Sequence replacements in a three-helix minibinder against a putative enoyl-CoA hydratase

The target is putative enoyl-CoA hydratase 1 from Pseudomonadota, and the sequence used may be a single domain of it. Enoyl-CoA hydratases add water across the double bond of enoyl-CoA thioesters. All structures and binding outcomes described here are computed predictions, and nothing has been measured.

Target sequence: MSDTIHYQDAEGLKKLISPELGAWSPSVKVTQDMINQFAELSGDRMWLHVDVERCKTQSPFGGKTIAHGFLLLSMISRFQTLPDVSTIVTGYRHMMNYGSDKLRFLNPVVVDSEIRARSRIKDIEVANGKTKVTSETELAAVGSDKPALIYEMAFVFV

Starting binder sequence: GAAQARQQFANAKEMFAEYGPKSYMAVMVAEAYINNLEKELEQMKKDGNASPKEYEEMKKVLDEMKAYLEEQYKKANQ

Co-folded model of the target and the binder:
């Protein structure tokens, strides 16, 4: 009760904004089985994702297959690196997934890598009876200084 | 080595023949081959043990592969 903020309370909501990404989540291993299932689901069966034998001689990524960028994006919800704003924010009629103004696939993730994520609330805009909350998430392989992807996701409360 | 570089260039040409010049995957793999080869050539300079002939042959393949990729970019933009 006392830990909630009305969706139109601009000052209260601004306190959720962080200038820095939070702590890294626990890691998740990206397996060939996961990649194969996503290939079947999506229809993207390019050899670099699924052809283990061809990759041994032709993959420039250590002779290994790589995960689809969209598989990695779809896995972001597994990490739960943000507070559940739908329970912290109150007084709205409904909440909508607004989408994204920024998605970058920056570095490939080879099979059997451990991946992890960190996030922040980047921005909040309260105007015209609407509140837009923008989060930023970075996903990276354990042991790498380079992100695999950067994604900004927004929700709108009305 | 030079033999490996020649095989990688052959692989890149095969991918572009199979998937076309607009294929994101073919471009990404070819660019990765180029990047890996550039790193290998830099390391050979630092080590001082590399054959000058091997170095020059690899450099020739690298230059040819870059030119080939640039040709594919032009085809993709037609």
């Amino acid at each position: 009760m006392s830990d909630t903020i009305h969706y139109q309370d601009a000052e209260g909501l601004k306190k959720l904004i962080s200038p820095e990404l939070g702590a890294w989540s626990p890691s998740v291993k990206v397996t060939q089985d996961m990649i194969n299932q996503f290939a079947e689901l999506s229809g993207d069966r390019m050899w670099l994702h699924v052809d283990v034998e061809r990759c041994k001689t032709q993959s420039p990524f250590g002779g290994k297959t790589i995960a689809h960028g969209f598989l990695l994006l779809s896995m972001i919800s597994r990490f739960q690196t943000l507070p559940d704003v739908s329970t912290i924010v109150t007084g709205y009629r409904h909440m909508m997934n607004y989408g994204s103004d920024k998605l970058r696939f920056l570095n490939p993730v080879v099979v059997d890598s451990e991946i992890r994520a960190r996030s922040r609330i980047k921005d909040i805009e309260v105007a015209n009876g609407k509140t837009k909350v923008t989060s930023e998430t970075e996903l990276a392989a354990v042991g790498s200084d380079k992100p695999a992807l950067i994604y900004e996701m927004a929700f709108v409360f009305v | 080595g030079a033999a490996q570089a020649r095989q990688q260039f052959a692989n890149a040409k095969e991918m572009f023949a199979e998937y076309g010049p607009k294929s994101y995957m073919a471009v990404m793999v070819a660019e990765a081959y180029i990047n890996n080869l550039e790193k290998e050539l830099e390391q050979m300079k630092k080590d001082g043990n590399a054959s000058p002939k091997e170095y020059e042959e690899m450099k020739k393949v690298l230059d040819e592969m870059k030119a080939y990729l640039e040709e594919q970019y032009k085809k993709a933009n037609q």

The starting design is a minibinder of 78 residues, modelled with its first two helices against the target. On helix 1, the binder's N11 rests against target Q58, M15 and Y19 cover target W47, Y19 also reaches M46, and E18 forms a salt bridge with R54. On helix 2, M25 sits over target M46, L48 and H49, while M28, V29 and A32 line the loop residues P60 and F61. Two hydrogen bonds to the target's backbone complete the interface, from Y33 to Q58 and from N36 to P60. Each mutant below is compared with the parent sequence, meaning the best design at that point. A replacement enters the parent only if predicted binding improves.

1. Following Y19→W, the complex with the target is predicted to be equally stable, so the parent sequence stays as it is. Y19 lies on helix 1 against target M46 and W47. The tryptophan keeps M46 but loses W47, while the binder's N11 and E14 both pick up R54 and M25 lets go of H49. These gains and losses may simply offset one another, since one large aromatic ring has replaced another.

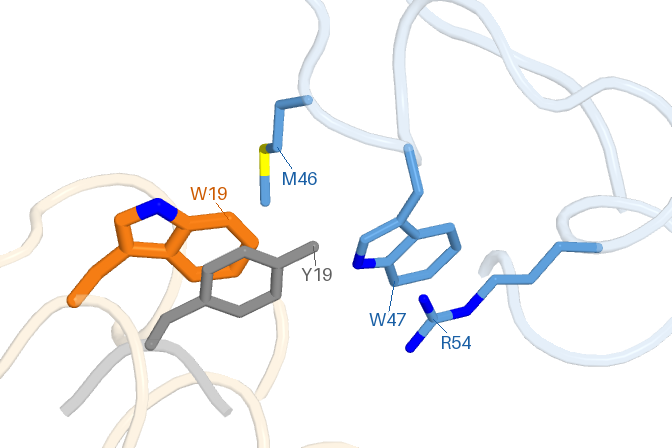
Close-up of Y19→W, with the old side chain in gray, the new one in orange and target residues M46, W47 and R54 in blue. In every panel, a dashed line is a polar contact in that particular model; the description keeps to bonds found in a majority of the models.

2. Versus the running best, the N11→F variant is probably an equally good binder, and it is not carried forward. N11 is a polar helix 1 residue lying against target Q58. Phenylalanine occupies the same place and still touches Q58, although M25 loses H49. The larger, nonpolar ring finds no additional partner, which may be why nothing is gained.

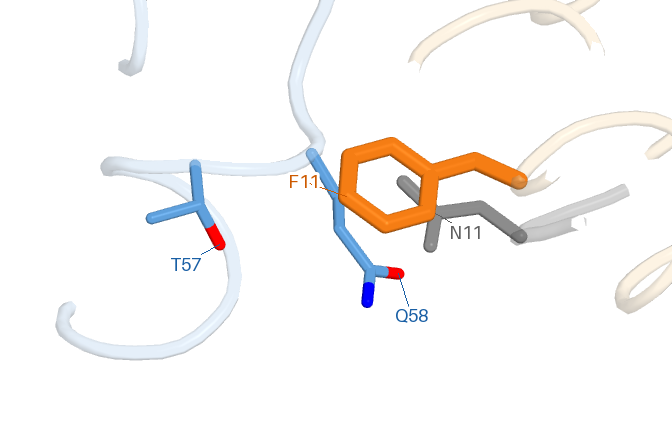
Close-up of N11→F, with target residues T57 and Q58.

3. Here is what E14→T is predicted to do to this binder: it keeps affinity unchanged, and the parent sequence is retained. E14, on helix 1, has no lasting contact with the target in this parent, and neither does the threonine. Removing a negative charge that has no partner plausibly costs little.

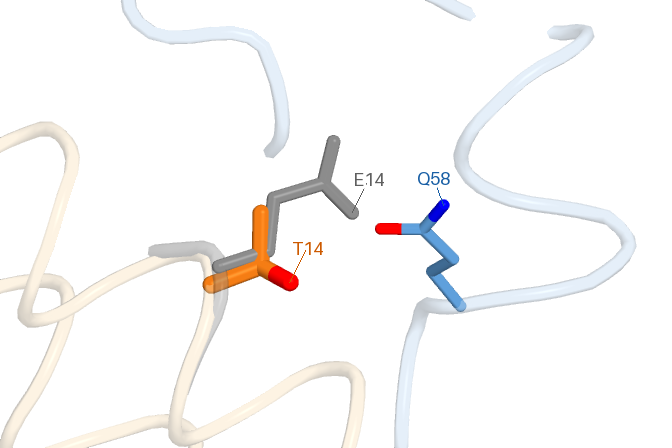
Close-up of E14→T, with target residue Q58.

4. Introduced into this binder, N11→A is predicted to be a neutral change for binding, and N11 remains in the parent. Alanine cuts the side chain back until it only grazes target Q58. Meanwhile the binder's E14 forms a salt bridge with R54, and M25 again loses H49. The new charge pair may compensate for the lost contact at position 11.

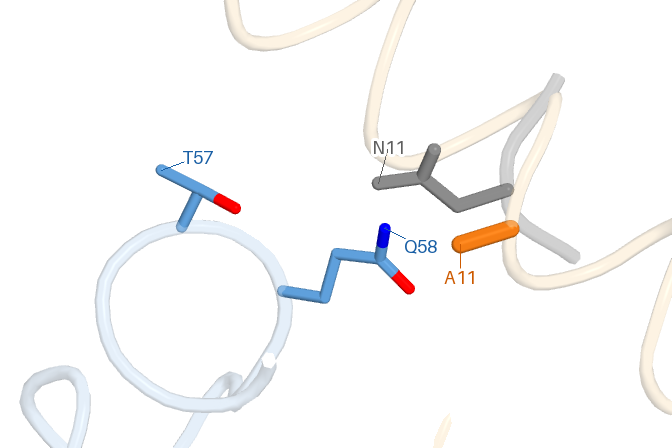
Close-up of N11→A, with target residues T57 and Q58.

5. M25→L on the target: probable improvement, and the leucine enters the parent sequence. M25 sits on helix 2 over target M46, L48 and H49. The leucine touches these residues and I66 only lightly, so its own contacts do not account for the gain. The whole binder shifts, however. N11 now hydrogen-bonds to R54 and Q58, and E14 forms a salt bridge with R54, while M15 gives up W47. The benefit may therefore come from the new placement of helix 1.

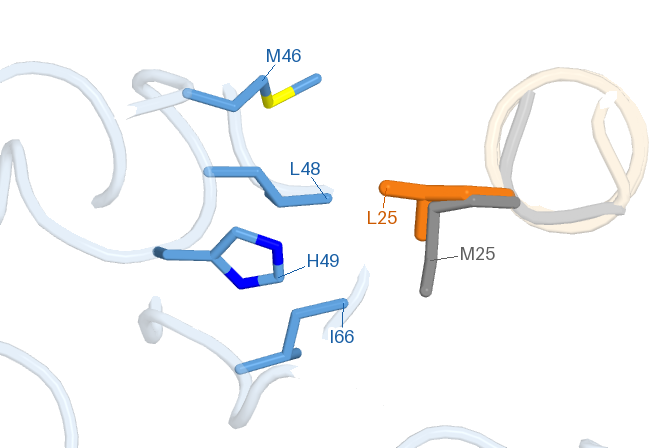
Close-up of M25→L, with the old binder laid onto the new pose and target residues M46, L48, H49 and I66.

6. If E14→R is introduced into the binder, binding to the target is predicted to weaken, and the replacement is dropped. In the new parent, E14 pairs with target R54. Arginine reverses the charge, the salt bridge disappears, and the new side chain only brushes Q58. The pose moves again: N11 loses its hydrogen bonds to R54 and Q58, though M15 regains W47 and L25 gains M46. Placing a positive charge near the positive R54 is the likely fault.

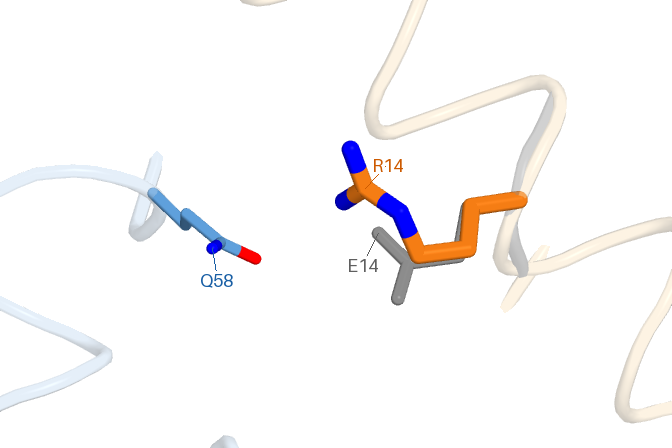
Close-up of E14→R, with the old binder laid onto the new pose and target residue Q58.

7. Following N11→S, the complex is predicted to be about as stable as before, and the parent sequence is unchanged. N11 now lies against target W47 and hydrogen-bonds to R54 and Q58. Serine, smaller but still polar, keeps both hydrogen bonds and loses W47. Elsewhere, Y24 gains a hydrogen bond to the backbone of L106 and Y33 touches Q58. Retained polarity is a plausible reason for the unchanged prediction.

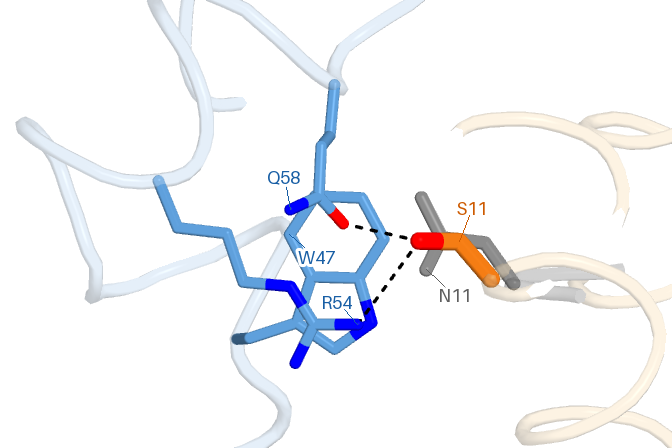
Close-up of N11→S, with target residues W47, R54 and Q58.

8. Versus the running best, the N11→F variant is probably the weaker binder, and it is set aside. The same replacement was neutral in the starting design, but N11 now has hydrogen bonds to lose. Phenylalanine cannot form them and keeps only its contact with target Q58. The pose also shifts, costing the E14 salt bridge with R54, the M15 contact with M46 and the M28 contact with P108.

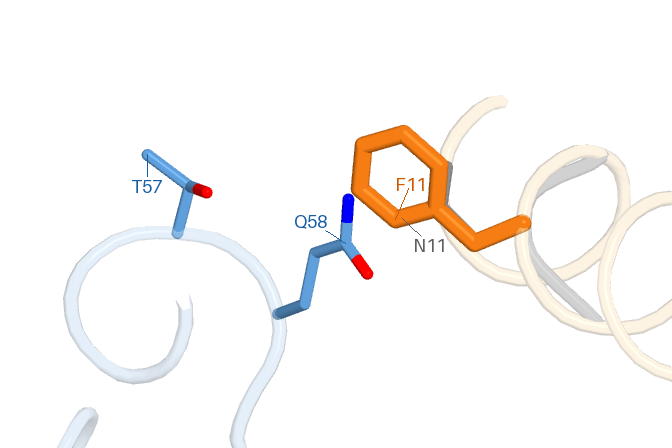
Close-up of N11→F, with the old binder laid onto the new pose and target residues T57 and Q58.

9. Here is what M28→K is predicted to do: it raises affinity, and the lysine joins the parent sequence. Since the shift that came with L25, M28 on helix 2 has rested against target loop residues N107 and P108. Lysine stays against P108 and adds hydrogen bonds to N107 and to the backbone of L106. Y24 also gains L106 and L25 gains I66, while V29 loses P60. A polar, charged side chain probably suits this loop better because it can bond with it.

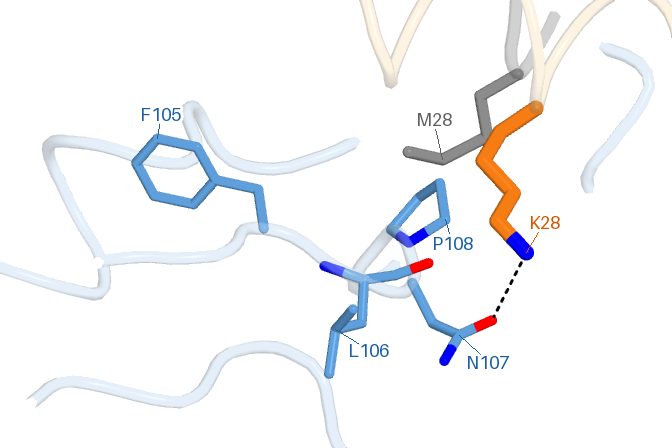
Close-up of M28→K, with target residues F105, L106, N107 and P108.

10. Introduced into this binder, E14→D is predicted to be a neutral change, and glutamate is kept. Aspartate has the same charge on a shorter side chain, and the salt bridge with target R54 is lost, perhaps for lack of reach. The unchanged prediction suggests that this bridge contributes little by itself.

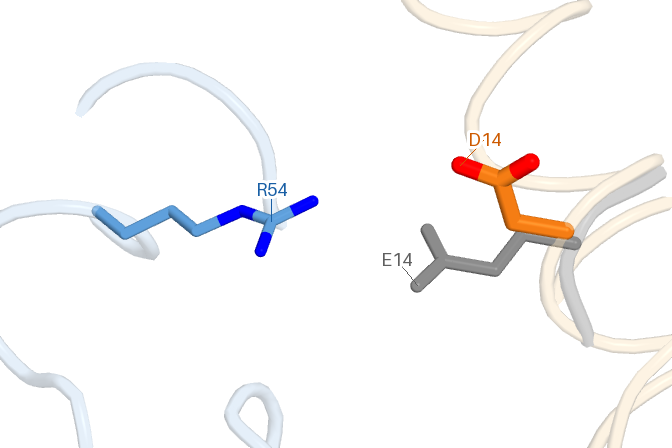
Close-up of E14→D, with target residue R54.

11. Y73→K on the target: probable improvement, and this replacement too is carried forward. Y73 lies on helix 3, away from the target, and neither the tyrosine nor the lysine has a stable contact there. No other contact changes, so the interface offers no explanation for the gain.

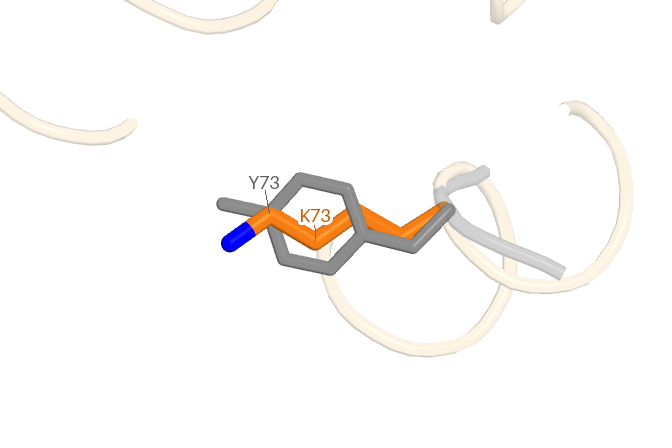
Close-up of Y73→K, where no target residue is close enough to be drawn.

12. If K22→S is introduced into the binder, binding is predicted to stay about the same, and the parent sequence stands. K22 is in the loop between helices 1 and 2 and has no stable target contact, before or after. Two contacts elsewhere do vanish: the E14 salt bridge with R54 and the K28 hydrogen bond to the backbone of L106. Their loss without a predicted penalty suggests that neither is decisive alone.

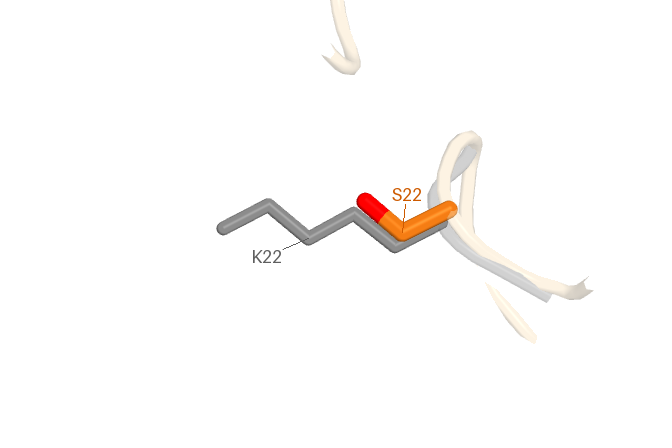
Close-up of K22→S, where no target residue is close enough to be drawn.

13. Following Y33→F, the complex with the target is predicted to be less stable, and Y33 is kept. This helix 2 tyrosine lies against target P60 and hydrogen-bonds to the backbone of Q58. Phenylalanine preserves the ring and the P60 contact but lacks the hydroxyl, so the hydrogen bond goes. K28 also loses its bond to the backbone of L106. The missing hydroxyl is the likeliest cause.

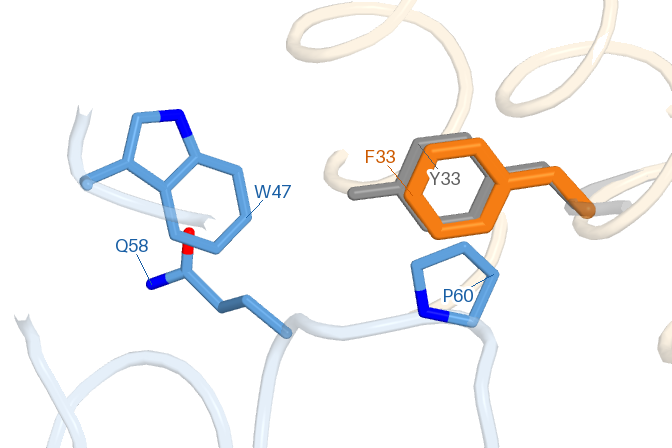
Close-up of Y33→F, with target residues W47, Q58 and P60.

14. Versus the running best, the Y24→L variant is probably the weaker binder, and it is rejected. Y24, on helix 2, spreads over target F105, L106 and N107. Leucine is smaller and not aromatic, and it retains only a faint contact with F105. A new contact between the binder's Q7 and Q58 does not make up for this, so the loss of the broad ring is probably what hurts.

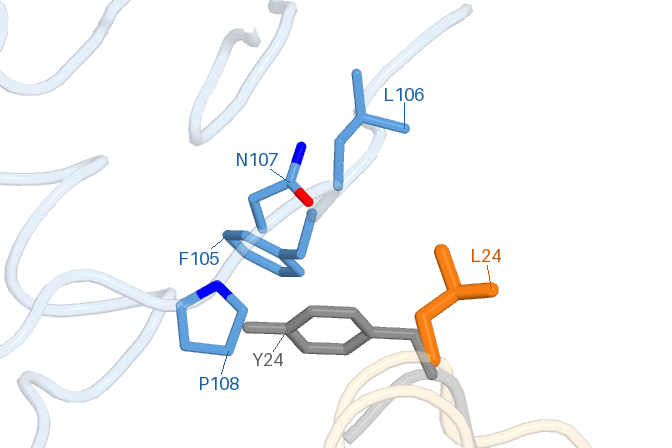
Close-up of Y24→L, with target residues F105, L106, N107 and P108.

15. Here is what N11→A is predicted to do in the current parent: it lowers affinity, and the asparagine stays. Alanine has no polar group to bond with target R54 and Q58, and only traces of contact with them and W47 remain. Q7, L25 and V29 gain contacts with Q58, L48 and P60 respectively, but apparently not enough to compensate.

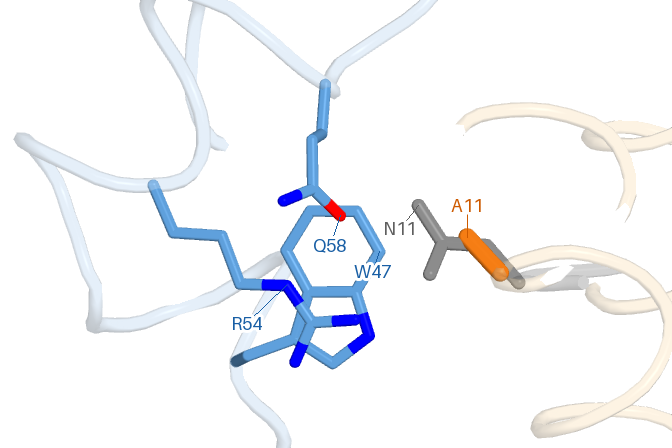
Close-up of N11→A in the later parent, with target residues W47, R54 and Q58.

16. Introduced into this binder, N11→S is predicted to be a setback for binding, and it is not adopted. Serine again keeps the hydrogen bonds to target R54 and Q58 and loses W47, while L25 gains M46 and L48 and V29 gains P60. The smaller side chain may fill the site less well, but the same replacement was neutral in an earlier parent, so the contacts do not settle the matter.

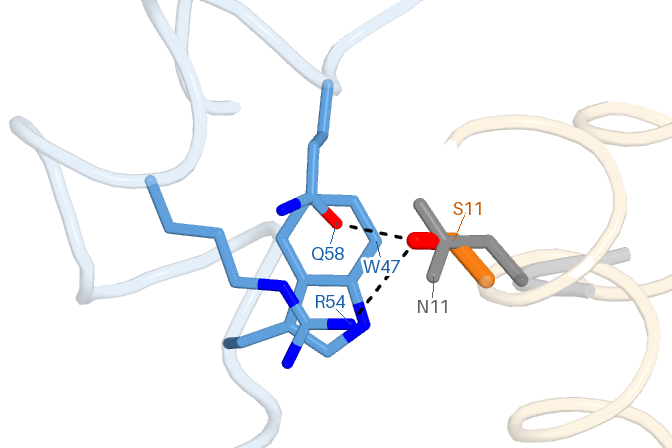
Close-up of N11→S in the later parent, with target residues W47, R54 and Q58.

17. K28→W on the target: probable impairment, and the lysine is retained. Tryptophan lies across target F105, L106, N107 and P108, a wider set of neighbours than lysine has, but it loses the hydrogen bonds to N107 and the backbone of L106. N11 also leaves W47, and Y24 leaves L106. More surface contact evidently does not replace the polar bonds, if those are indeed what matters.

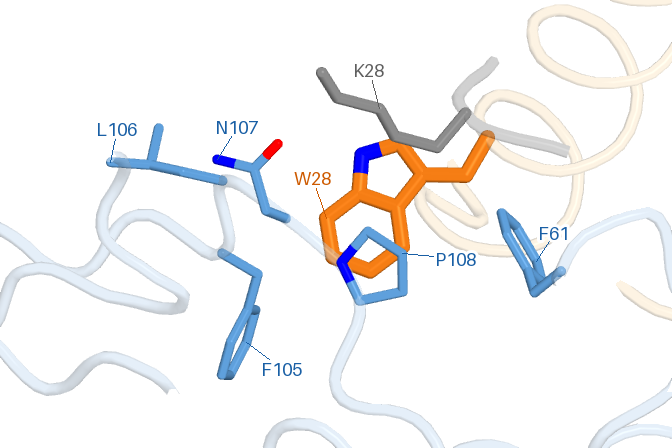
Close-up of K28→W, with target residues F61, F105, L106, N107 and P108.

18. If Y33→D is introduced into the binder, binding to the target is predicted to weaken greatly, and the parent sequence is left intact. Aspartate still touches target P60 but loses the hydrogen bond to the backbone of Q58, and Q7 gains only a contact with Q58. A small, negatively charged group in place of a large aromatic one is a likely reason for so large a loss.

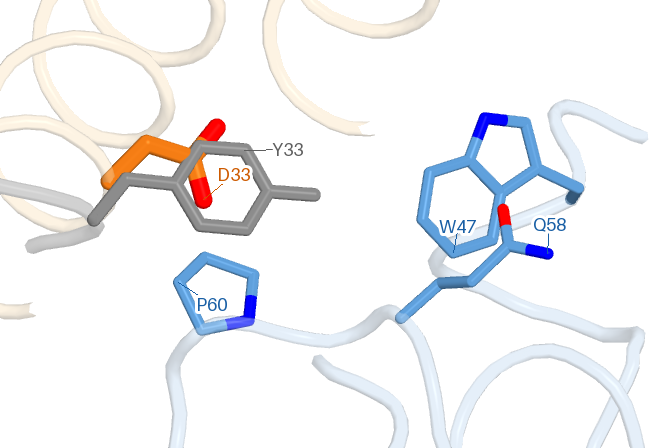
Close-up of Y33→D, with target residues W47, Q58 and P60.

The best design overall is the parent sequence carrying M25→L, M28→K and Y73→K. It is predicted to bind far more strongly than the starting design.

Final binder sequence: GAAQARQQFANAKEMFAEYGPKSYLAVKVAEAYINNLEKELEQMKKDGNASPKEYEEMKKVLDEMKAYLEEQKKKANQ

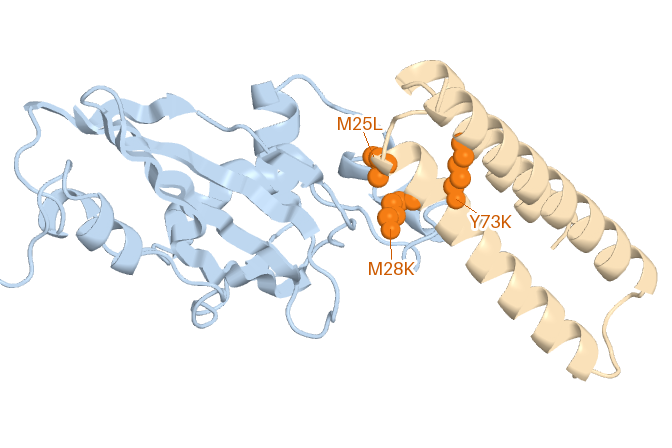
The whole final complex, with the target in pale blue, the binder in pale orange and the side chains that differ from the start as orange spheres.

Taken together, the predictions favor a binder that presents two helices to this target and matches polar groups to its polar spots. Position 33 is the clearest case: it wants a tyrosine, with both its ring against P60 and its hydroxyl bonded to the backbone of Q58. Position 24 favors a broad aromatic side chain over F105, L106 and N107, although only leucine was tried against it. Position 28 favors lysine, which can bond with the 106–108 loop, over either methionine or tryptophan.

Position 11 favors asparagine near W47, R54 and Q58, but only once the binder has settled into its shifted pose; before that, alanine and phenylalanine do equally well. Position 14 tolerates glutamate, aspartate or threonine, the last tried only before the shift, whereas a positive charge facing R54 is best avoided. Leucine at position 25 is favored, probably through the pose it accompanies, and lysine at position 73 is favored for reasons the contacts do not show. The general caution is against giving up a hydrogen bond for added bulk, and against judging a replacement only by the contacts it makes itself.